Engineer: How can a nanobody grip a surface where strands mix charged side chains with hydrophobic ones? The target is an EfeO-type cupredoxin-like domain-containing protein from Alphaproteobacteria.

Target: MLYFMICALAAALPAYAGGFVEVDLIIKDHKFHPETLKLPAGKKIRITVHNQDSTIEEFESIDLKREKIVLGNSKARVILAPLKPGTYKFFGEFHEETAQGKIVVEQETGKDV

Starting nanobody: QVQLQESGGGLVQPGGSLRLSCAASGFTLDSVLDSWVRQAPGEGREWVSSILVSSGRTFYAKSVKGRFTIARDNVKNTLYLLMDSLKSDDTAVYYCAKQHDDDDYFGISWGQGTQVTVSS

Backbone model:
């Protein structure tokens, strides 16, 4: 009885707004962690960029047409529309020699066999 | 989307002062972080200063701290940079940037730039 009502309440929550794959990206010692971010194709992505340095940084990608300043000891969110499989570079312009990274987008394989 | 225009640049002697302004034309867009960024010829962009719109908290690059002051006029929606004790190393095009942090909008609106030249 009670078990059935709990399941019914959980099923009533709409999923219409929850279309993001959530990921974290860390700036520390003027580098991105991880340097390579693996993401699924065809999904909306929300990246939370956590700057753990005291110095300002940026998430910048020409490939993604995204640019976001991230103050020291702060965070910012970067939203990506669904992407095709491929590699999308990003960098931090304020420490460009060290703050380098890439997003690798892959299609899931072998699921329909 | 937002058209931003800087003004107040020019030619100034070392030790001089300038006041830069940045105004949005015909459109009011809420921002969460406003910044000044500069670019010298043949160089990458260099962050100068930022201000958090909600709190008014300010941040400065080490190279300009104590000499430059960032401010906002929230009524006019105008961003300012007061530059004192100018040096030849401050010669650059200065851009304002307004960062929007809406879940549906992800970007920075950039101004057209204003030239600051500090003659030796």
């Amino acid at each position: 009885m009670l078990y059935f009502m709990i399941c019914a309440l959980a099923a009533a929550l709409p999923a219409y707004a929850g279309g993001f794959v959530e990921v974290d990206l860390i700036i520390k010692d003027h580098k991105f962690h991880p340097e390579t971010l693996k993401l699924p194709a065809g999904k909306k992505i929300r990246i939370t960029v956590h700057n753990q340095d005291s110095t300002i940084e940026e998430f910048e990608s020409i490939d993604l047409k995204r640019e976001k300043i991230v103050l020291g000891n702060s965070k910012a969110r970067v939203i990506l529309a669904p992407l095709k499989p491929g590699t999308y570079k990003f960098f931090g312009e304020f420490h460009e020699e060290t703050a380098q990274g890439k997003i690798v987008v892959e299609q899931e394989t072998g699921k329909d066999v | 989307q937002v058209q931003l225009q800087e003004s107040g640049g020019g030619l100034v002697q070392p030790g001089g002062s300038l006041r830069l302004s940045c105004a949005a034309s015909g459109f009011t867009l809420d921002s969460v972080l406003d910044s000044w960024v500069r670019q010298a010829p043949g160089e990458g962009r260099e962050w100068v200063s930022s201000i958090l719109v909600s709190s008014g908290r300010t941040f400065y690059a080490k190279s300009v701290k104590g000499r430059f002051t960032i401010a906002r006029d929230n009524v006019k929606n105008t961003l300012y940079l007061l530059m004192d004790s100018l040096k030849s190393d401050d010669t650059a095009v200065y851009y304002c940037a307004k960062q929007h942090d809406d879940d549906d909008y992800f970007g920075i609106s950039w101004g057209q730039g204003t030239q600051v030249t500090v003659s030796s």

Analyst: It has to cover hydrophobic groups without stranding polar ones. All structures and outcomes here are computed, with nothing measured at the bench. Numbering is sequential along each chain, not by an antibody scheme. Each mutant is built on and compared with the template, the best design so far.

Engineer: Take L33W in CDR1 and Q99Y in CDR3. Leu33 rests on target Ile69 and Leu71; Gln99 touches target Lys68 and Ile69 and hydrogen-bonds to the latter's backbone.

Analyst: The mutant ranks far lower, so the template stands. No reliable binding pose emerges; one or both rings may be too bulky.

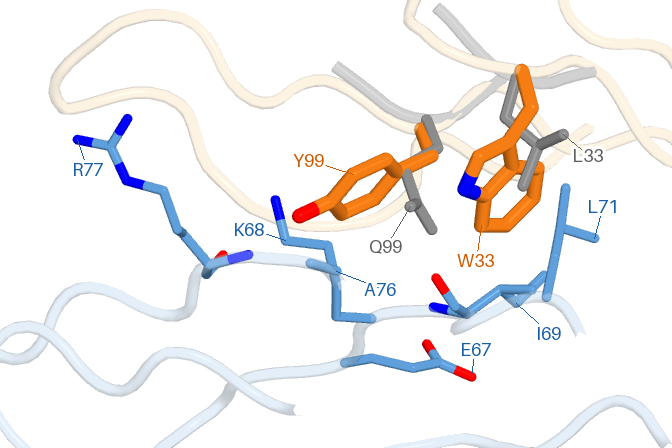
L33W and Q99Y overlaid on the template's pose, with old side chains gray, new ones orange and target residues, including Ile69 and Leu71, blue. Each close-up shows one of several predicted models, with close polar atoms joined by dashes; the discussion ignores those that don't recur across predictions.

Engineer: What about F106D and I108L in CDR3? Phe106 grazes target Arg66, and Ile108 lies against target Glu67, Lys68 and Ile69.

Analyst: The pair is predicted to improve binding and enters the template. Asp106 forms a salt bridge with target Lys68, touches target Ile79 and hydrogen-bonds to its backbone. Leu108 contacts target Glu67 and Ile69, pairing backbones with Glu67. A carboxylate probably suits this basic patch, though either mutation could contribute.

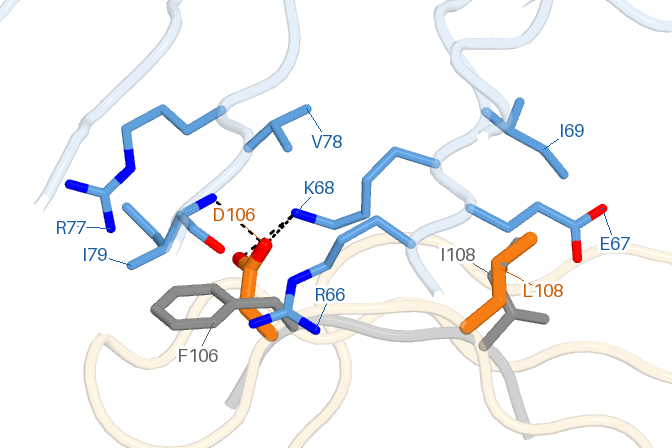
F106D and I108L beside target Glu67, Lys68 and Ile79.

Engineer: And Q99W with L108N? Gln99 and Leu108 bond to the backbones of target Ile69 and Glu67, respectively.

Analyst: That is far inferior by the score, and the nanobody cannot be placed with confidence. Tryptophan lacks glutamine's amide and asparagine lacks leucine's hydrophobic surface; either loss might matter.

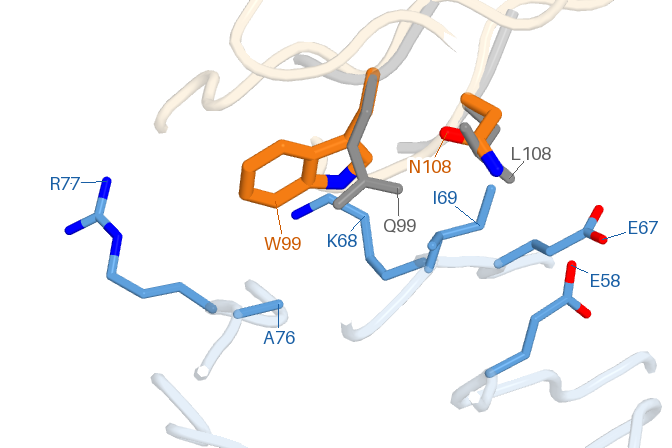
Q99W and L108N overlaid on the template's pose near target Glu67 and Ile69.

Engineer: Consider D106N and L108I. Asp106 holds target Lys68 and Ile79, while Leu108 meets target Glu67 and Ile69.

Analyst: This mutant is expected to be a weaker binder. Asn106 touches target Arg66 and hydrogen-bonds to target Lys68, but the salt bridge and Ile79 contacts disappear. Ile108 keeps the packing without the backbone bond. Lost charge and lost backbone bonds are both plausible causes.

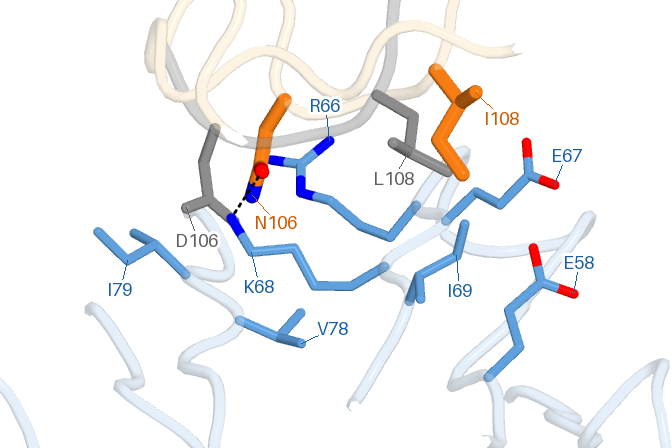
D106N and L108I near target Arg66, Glu67, Lys68 and Ile79.

Engineer: How do D101N and G107N fare in CDR3? Asp101 forms salt bridges with target Lys68 and Arg77; Gly107 skims target Glu67 and Lys68.

Analyst: They rank lower. Asn101 has no lasting partner, and Asn107 only brushes target Lys68. Binder His100 also loses its bond to that lysine, and Asp106 releases target Ile79, suggesting a disturbance along the loop.

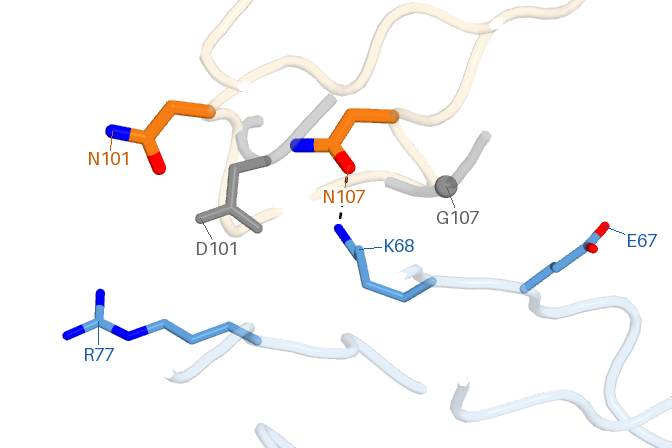
D101N and G107N with target Glu67, Lys68 and Arg77.

Engineer: In the same loop, what of H100Y and D102G? The His100 backbone bonds to target Lys68, and Asp102 makes no consistent contact.

Analyst: The mutant is superior by the score and becomes the template. Tyr100 keeps the bond, and Gly102 just reaches target Ile79. These contacts do not explain the gain.

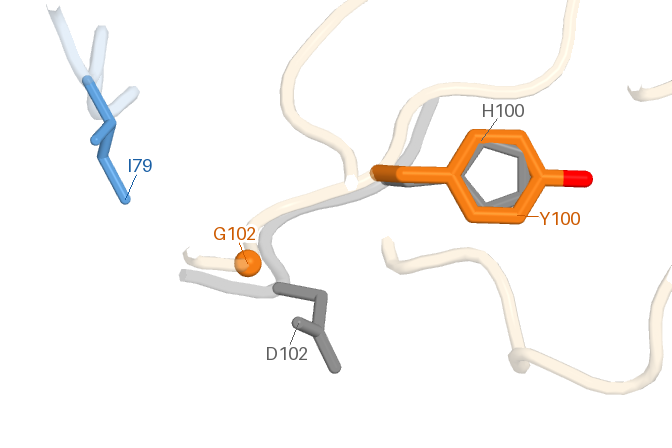
H100Y and D102G near target Ile79.

Engineer: Then Y100R and D103E? Tyr100 has that bond to target Lys68, and Asp103 in CDR3 leans on target Phe20.

Analyst: Together they are predicted to impair binding. Arg100 scarcely meets target Lys68, and Glu103 only grazes target Phe20 and Ile79. The loop may sit less snugly.

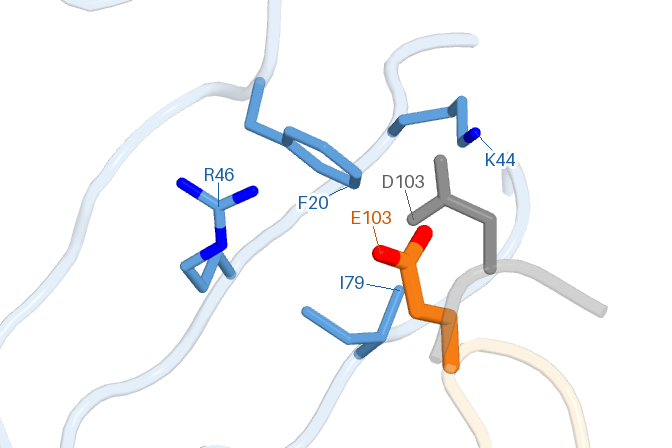
D103E near target Phe20 and Ile79.

Engineer: Suppose S54D accompanies D101E. Ser54 in CDR2 has no regular target contact; Asp101 pairs with target Lys68.

Analyst: This ranks higher, and both carry forward. Asp54 still has no steady partner. Glu101 lies against target Arg77 and hydrogen-bonds to its backbone, while the binder's Asp106 backbone gains a bond to target Arg66. Glutamate's extra reach may help, although its effect is not isolated.

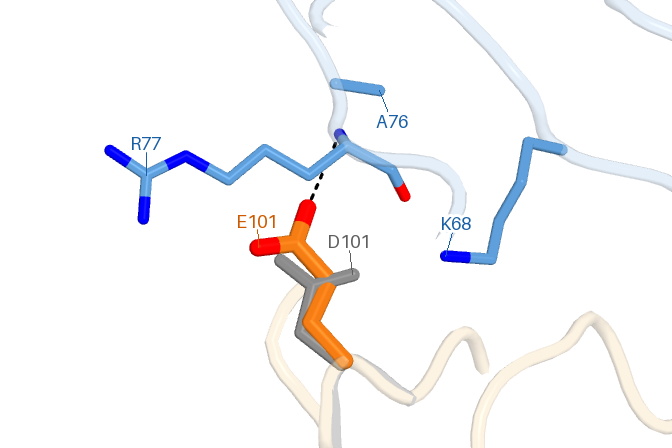
D101E beside target Lys68, Ala76 and Arg77.

Engineer: What happens with Y100A and E101D? Tyr100 bonds to target Lys68, and Glu101 to target Arg77.

Analyst: A much weaker binder is expected. Ala100 hardly touches the lysine, Asp101 has no stable contact, and Asp106 loses its bonds to target Arg66 and Ile79. Framework Val37 and Arg45 pick up target Phe94 and Glu93, respectively, which suggests a shifted pose.

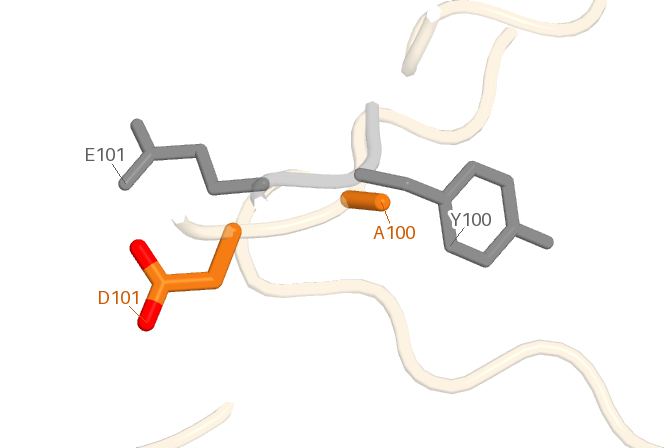
Y100A and E101D, with the old binder overlaid on the new pose and no target residue close enough to draw.

Engineer: And S50I with E101Y? Ser50 in CDR2 lightly touches target Leu71, while Glu101 engages target Arg77.

Analyst: The mutant ranks far lower and has no dependable pose. Crowding or the missing carboxylate could be responsible.

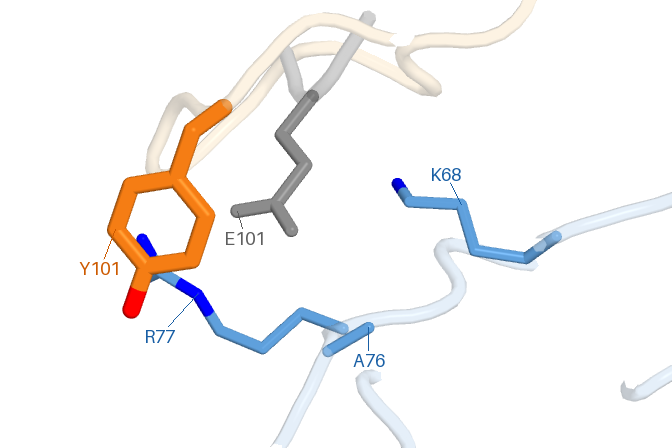
E101Y with target Lys68, Ala76 and Arg77.

Engineer: How about G107Q and L108H? Gly107 skims target Arg66, Glu67 and Lys68; Leu108 sits on target Glu67 and Ile69.

Analyst: They are predicted to impair binding severely, leaving the pose uncertain. Glutamine may restrict a backbone that glycine leaves flexible, or histidine may replace leucine's packing poorly.

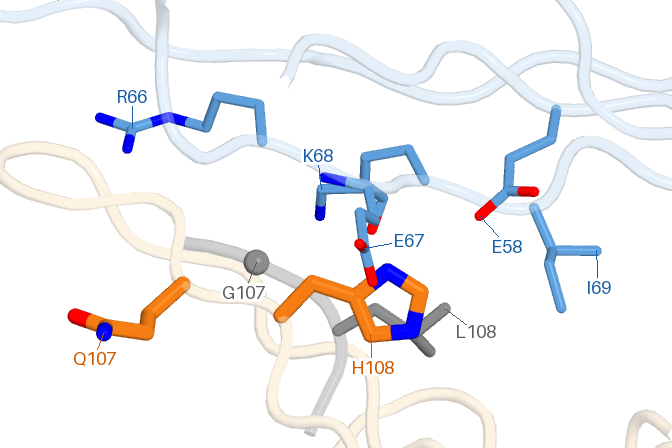
G107Q and L108H near target Arg66, Glu67, Lys68 and Ile69.

Engineer: Take L52F and D103Y. Leu52 in CDR2 brushes target Leu71, and Asp103 now only grazes target Phe20, Arg46 and Ile79.

Analyst: This mutant is expected to be a stronger binder and takes over as template. Phe52 packs against target Leu71, and Tyr103 against target Phe20, Lys44, Ile79 and Ala81. Glu101 gains a salt bridge with target Arg77, though Asp106 loses its backbone bond to target Arg66. The rings probably cover hydrophobic surface that the smaller residues hardly reach.

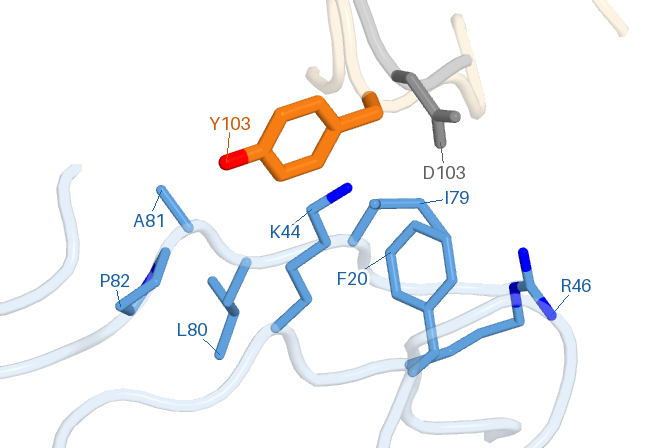
D103Y among target Phe20, Lys44, Ile79 and Ala81.

Engineer: What of Y103H and D106L? Tyr103 covers that patch; Asp106 bridges target Arg66 and Lys68, touches target Val78 and bonds to target Ile79.

Analyst: The result is far inferior by the score. Neither new residue keeps a steady contact, and Glu101 stops packing against target Arg77. Leucine cannot replace the carboxylate's bonds, and histidine may cover the patch less well.

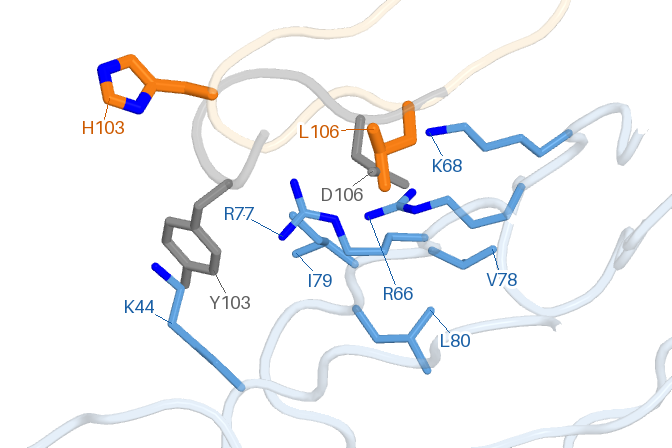
Y103H and D106L near target Lys44, Arg66, Lys68 and Ile79.

Engineer: And E101D with Y103D? Glu101 contacts target Ala76 and Arg77, and Tyr103 the patch around target Phe20.

Analyst: It ranks lower. Asp101 pairs with target Lys68 instead, and Asp103 merely skims the patch. The shorter side chains seem to give up more than Asp106 recovers through a renewed backbone bond to target Arg66.

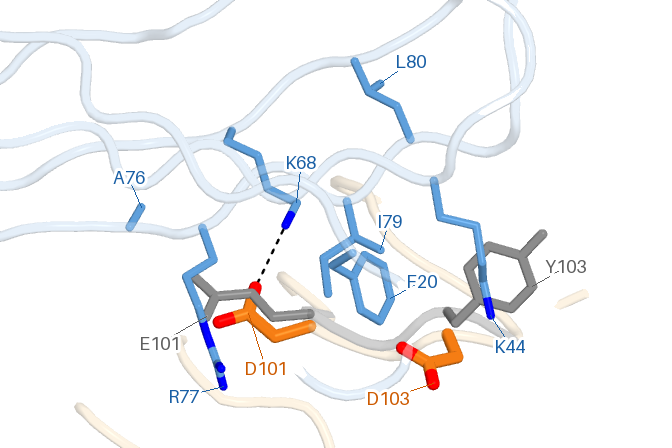
E101D and Y103D with target Phe20, Lys68, Arg77 and Ile79.

Engineer: Consider Y103F and G107Q. Tyr103 spans target Phe20, Lys44, Ile79 and Ala81; Gly107 brushes target Glu67 and Lys68.

Analyst: The pair is predicted to impair binding greatly. Phe103 retains only target Ile79, and Gln107 makes glancing contacts. Framework Arg45 gains target Glu93, but Trp47 loses target Leu71, and Glu101 loses its packing and backbone bond with target Arg77. Losing either the hydroxyl or the glycine may shift the binder.

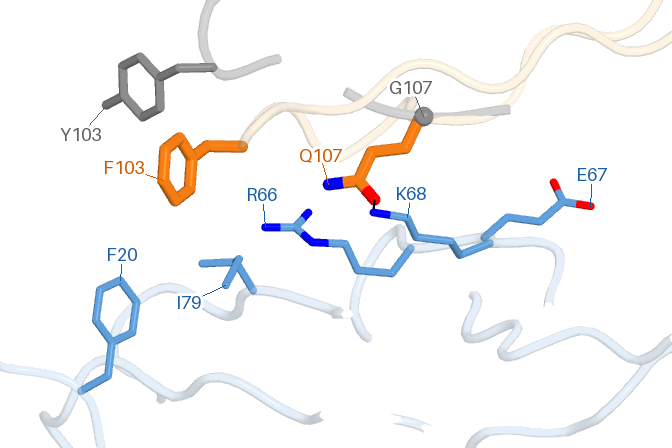
Y103F and G107Q near target Phe20, Lys68 and Ile79, with the old binder overlaid on the new pose.

Engineer: What about D106Y and G107H? Asp106 bonds to target Arg66, Lys68 and Ile79, while Gly107 grazes target Glu67 and Lys68.

Analyst: This ranks far lower, with no trustworthy pose. Two rings may crowd the site while depriving its basic residues of an acidic partner.

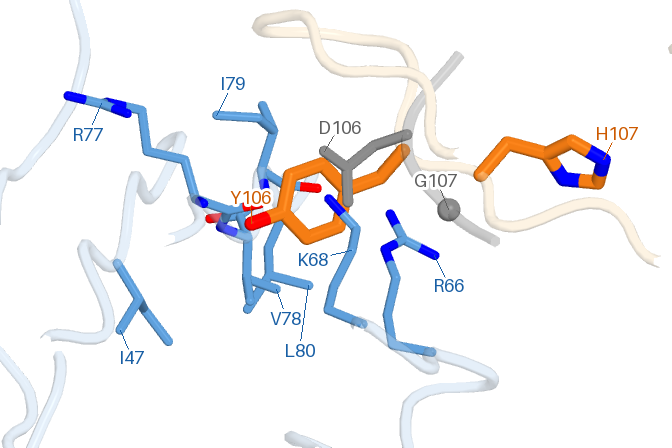
D106Y and G107H overlaid on the template's pose near target Arg66, Lys68 and Ile79.

Engineer: Which design is best overall?

Analyst: The template carrying L52F, S54D, H100Y, D101E, D102G, D103Y, F106D and I108L. It ranks far higher than the start and has a confidently predicted interface.

Its sequence: QVQLQESGGGLVQPGGSLRLSCAASGFTLDSVLDSWVRQAPGEGREWVSSIFVDSGRTFYAKSVKGRFTIARDNVKNTLYLLMDSLKSDDTAVYYCAKQYEGYDYDGLSWGQGTQVTVSS

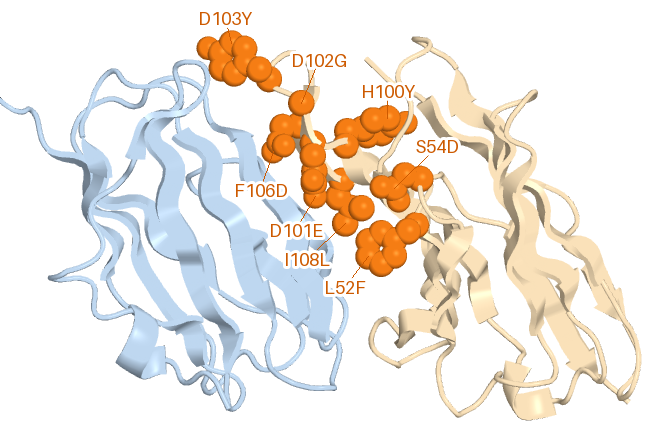
The whole final complex, with the target pale blue, the binder pale orange and side chains that differ from the start as orange spheres.

Engineer: So what does this target want from a binder?

Analyst: The predictions favor a CDR3 that bonds to the target's backbone and matches its positive charges. Binder Asp106 serves target Arg66, Lys68 and Ile79, while the longer acid Glu101 reaches target Arg77. Gln99 offers an amide to target Ile69, and the backbones of Tyr100 and hydrophobic Leu108 bond to target Lys68 and Glu67.

They also favor broad packing: Tyr103 over the patch around target Phe20 and Ile79, Trp110 against target Glu67, and binder Leu33, Trp47, Ser50, Phe52 and Phe59 around target Leu71.

Because the mutations come in pairs, each single preference is an inference. With that caution, the predictions argue against removing the acids at binder positions 101 and 106, replacing Gly107, making position 108 polar, or putting a large ring at 99.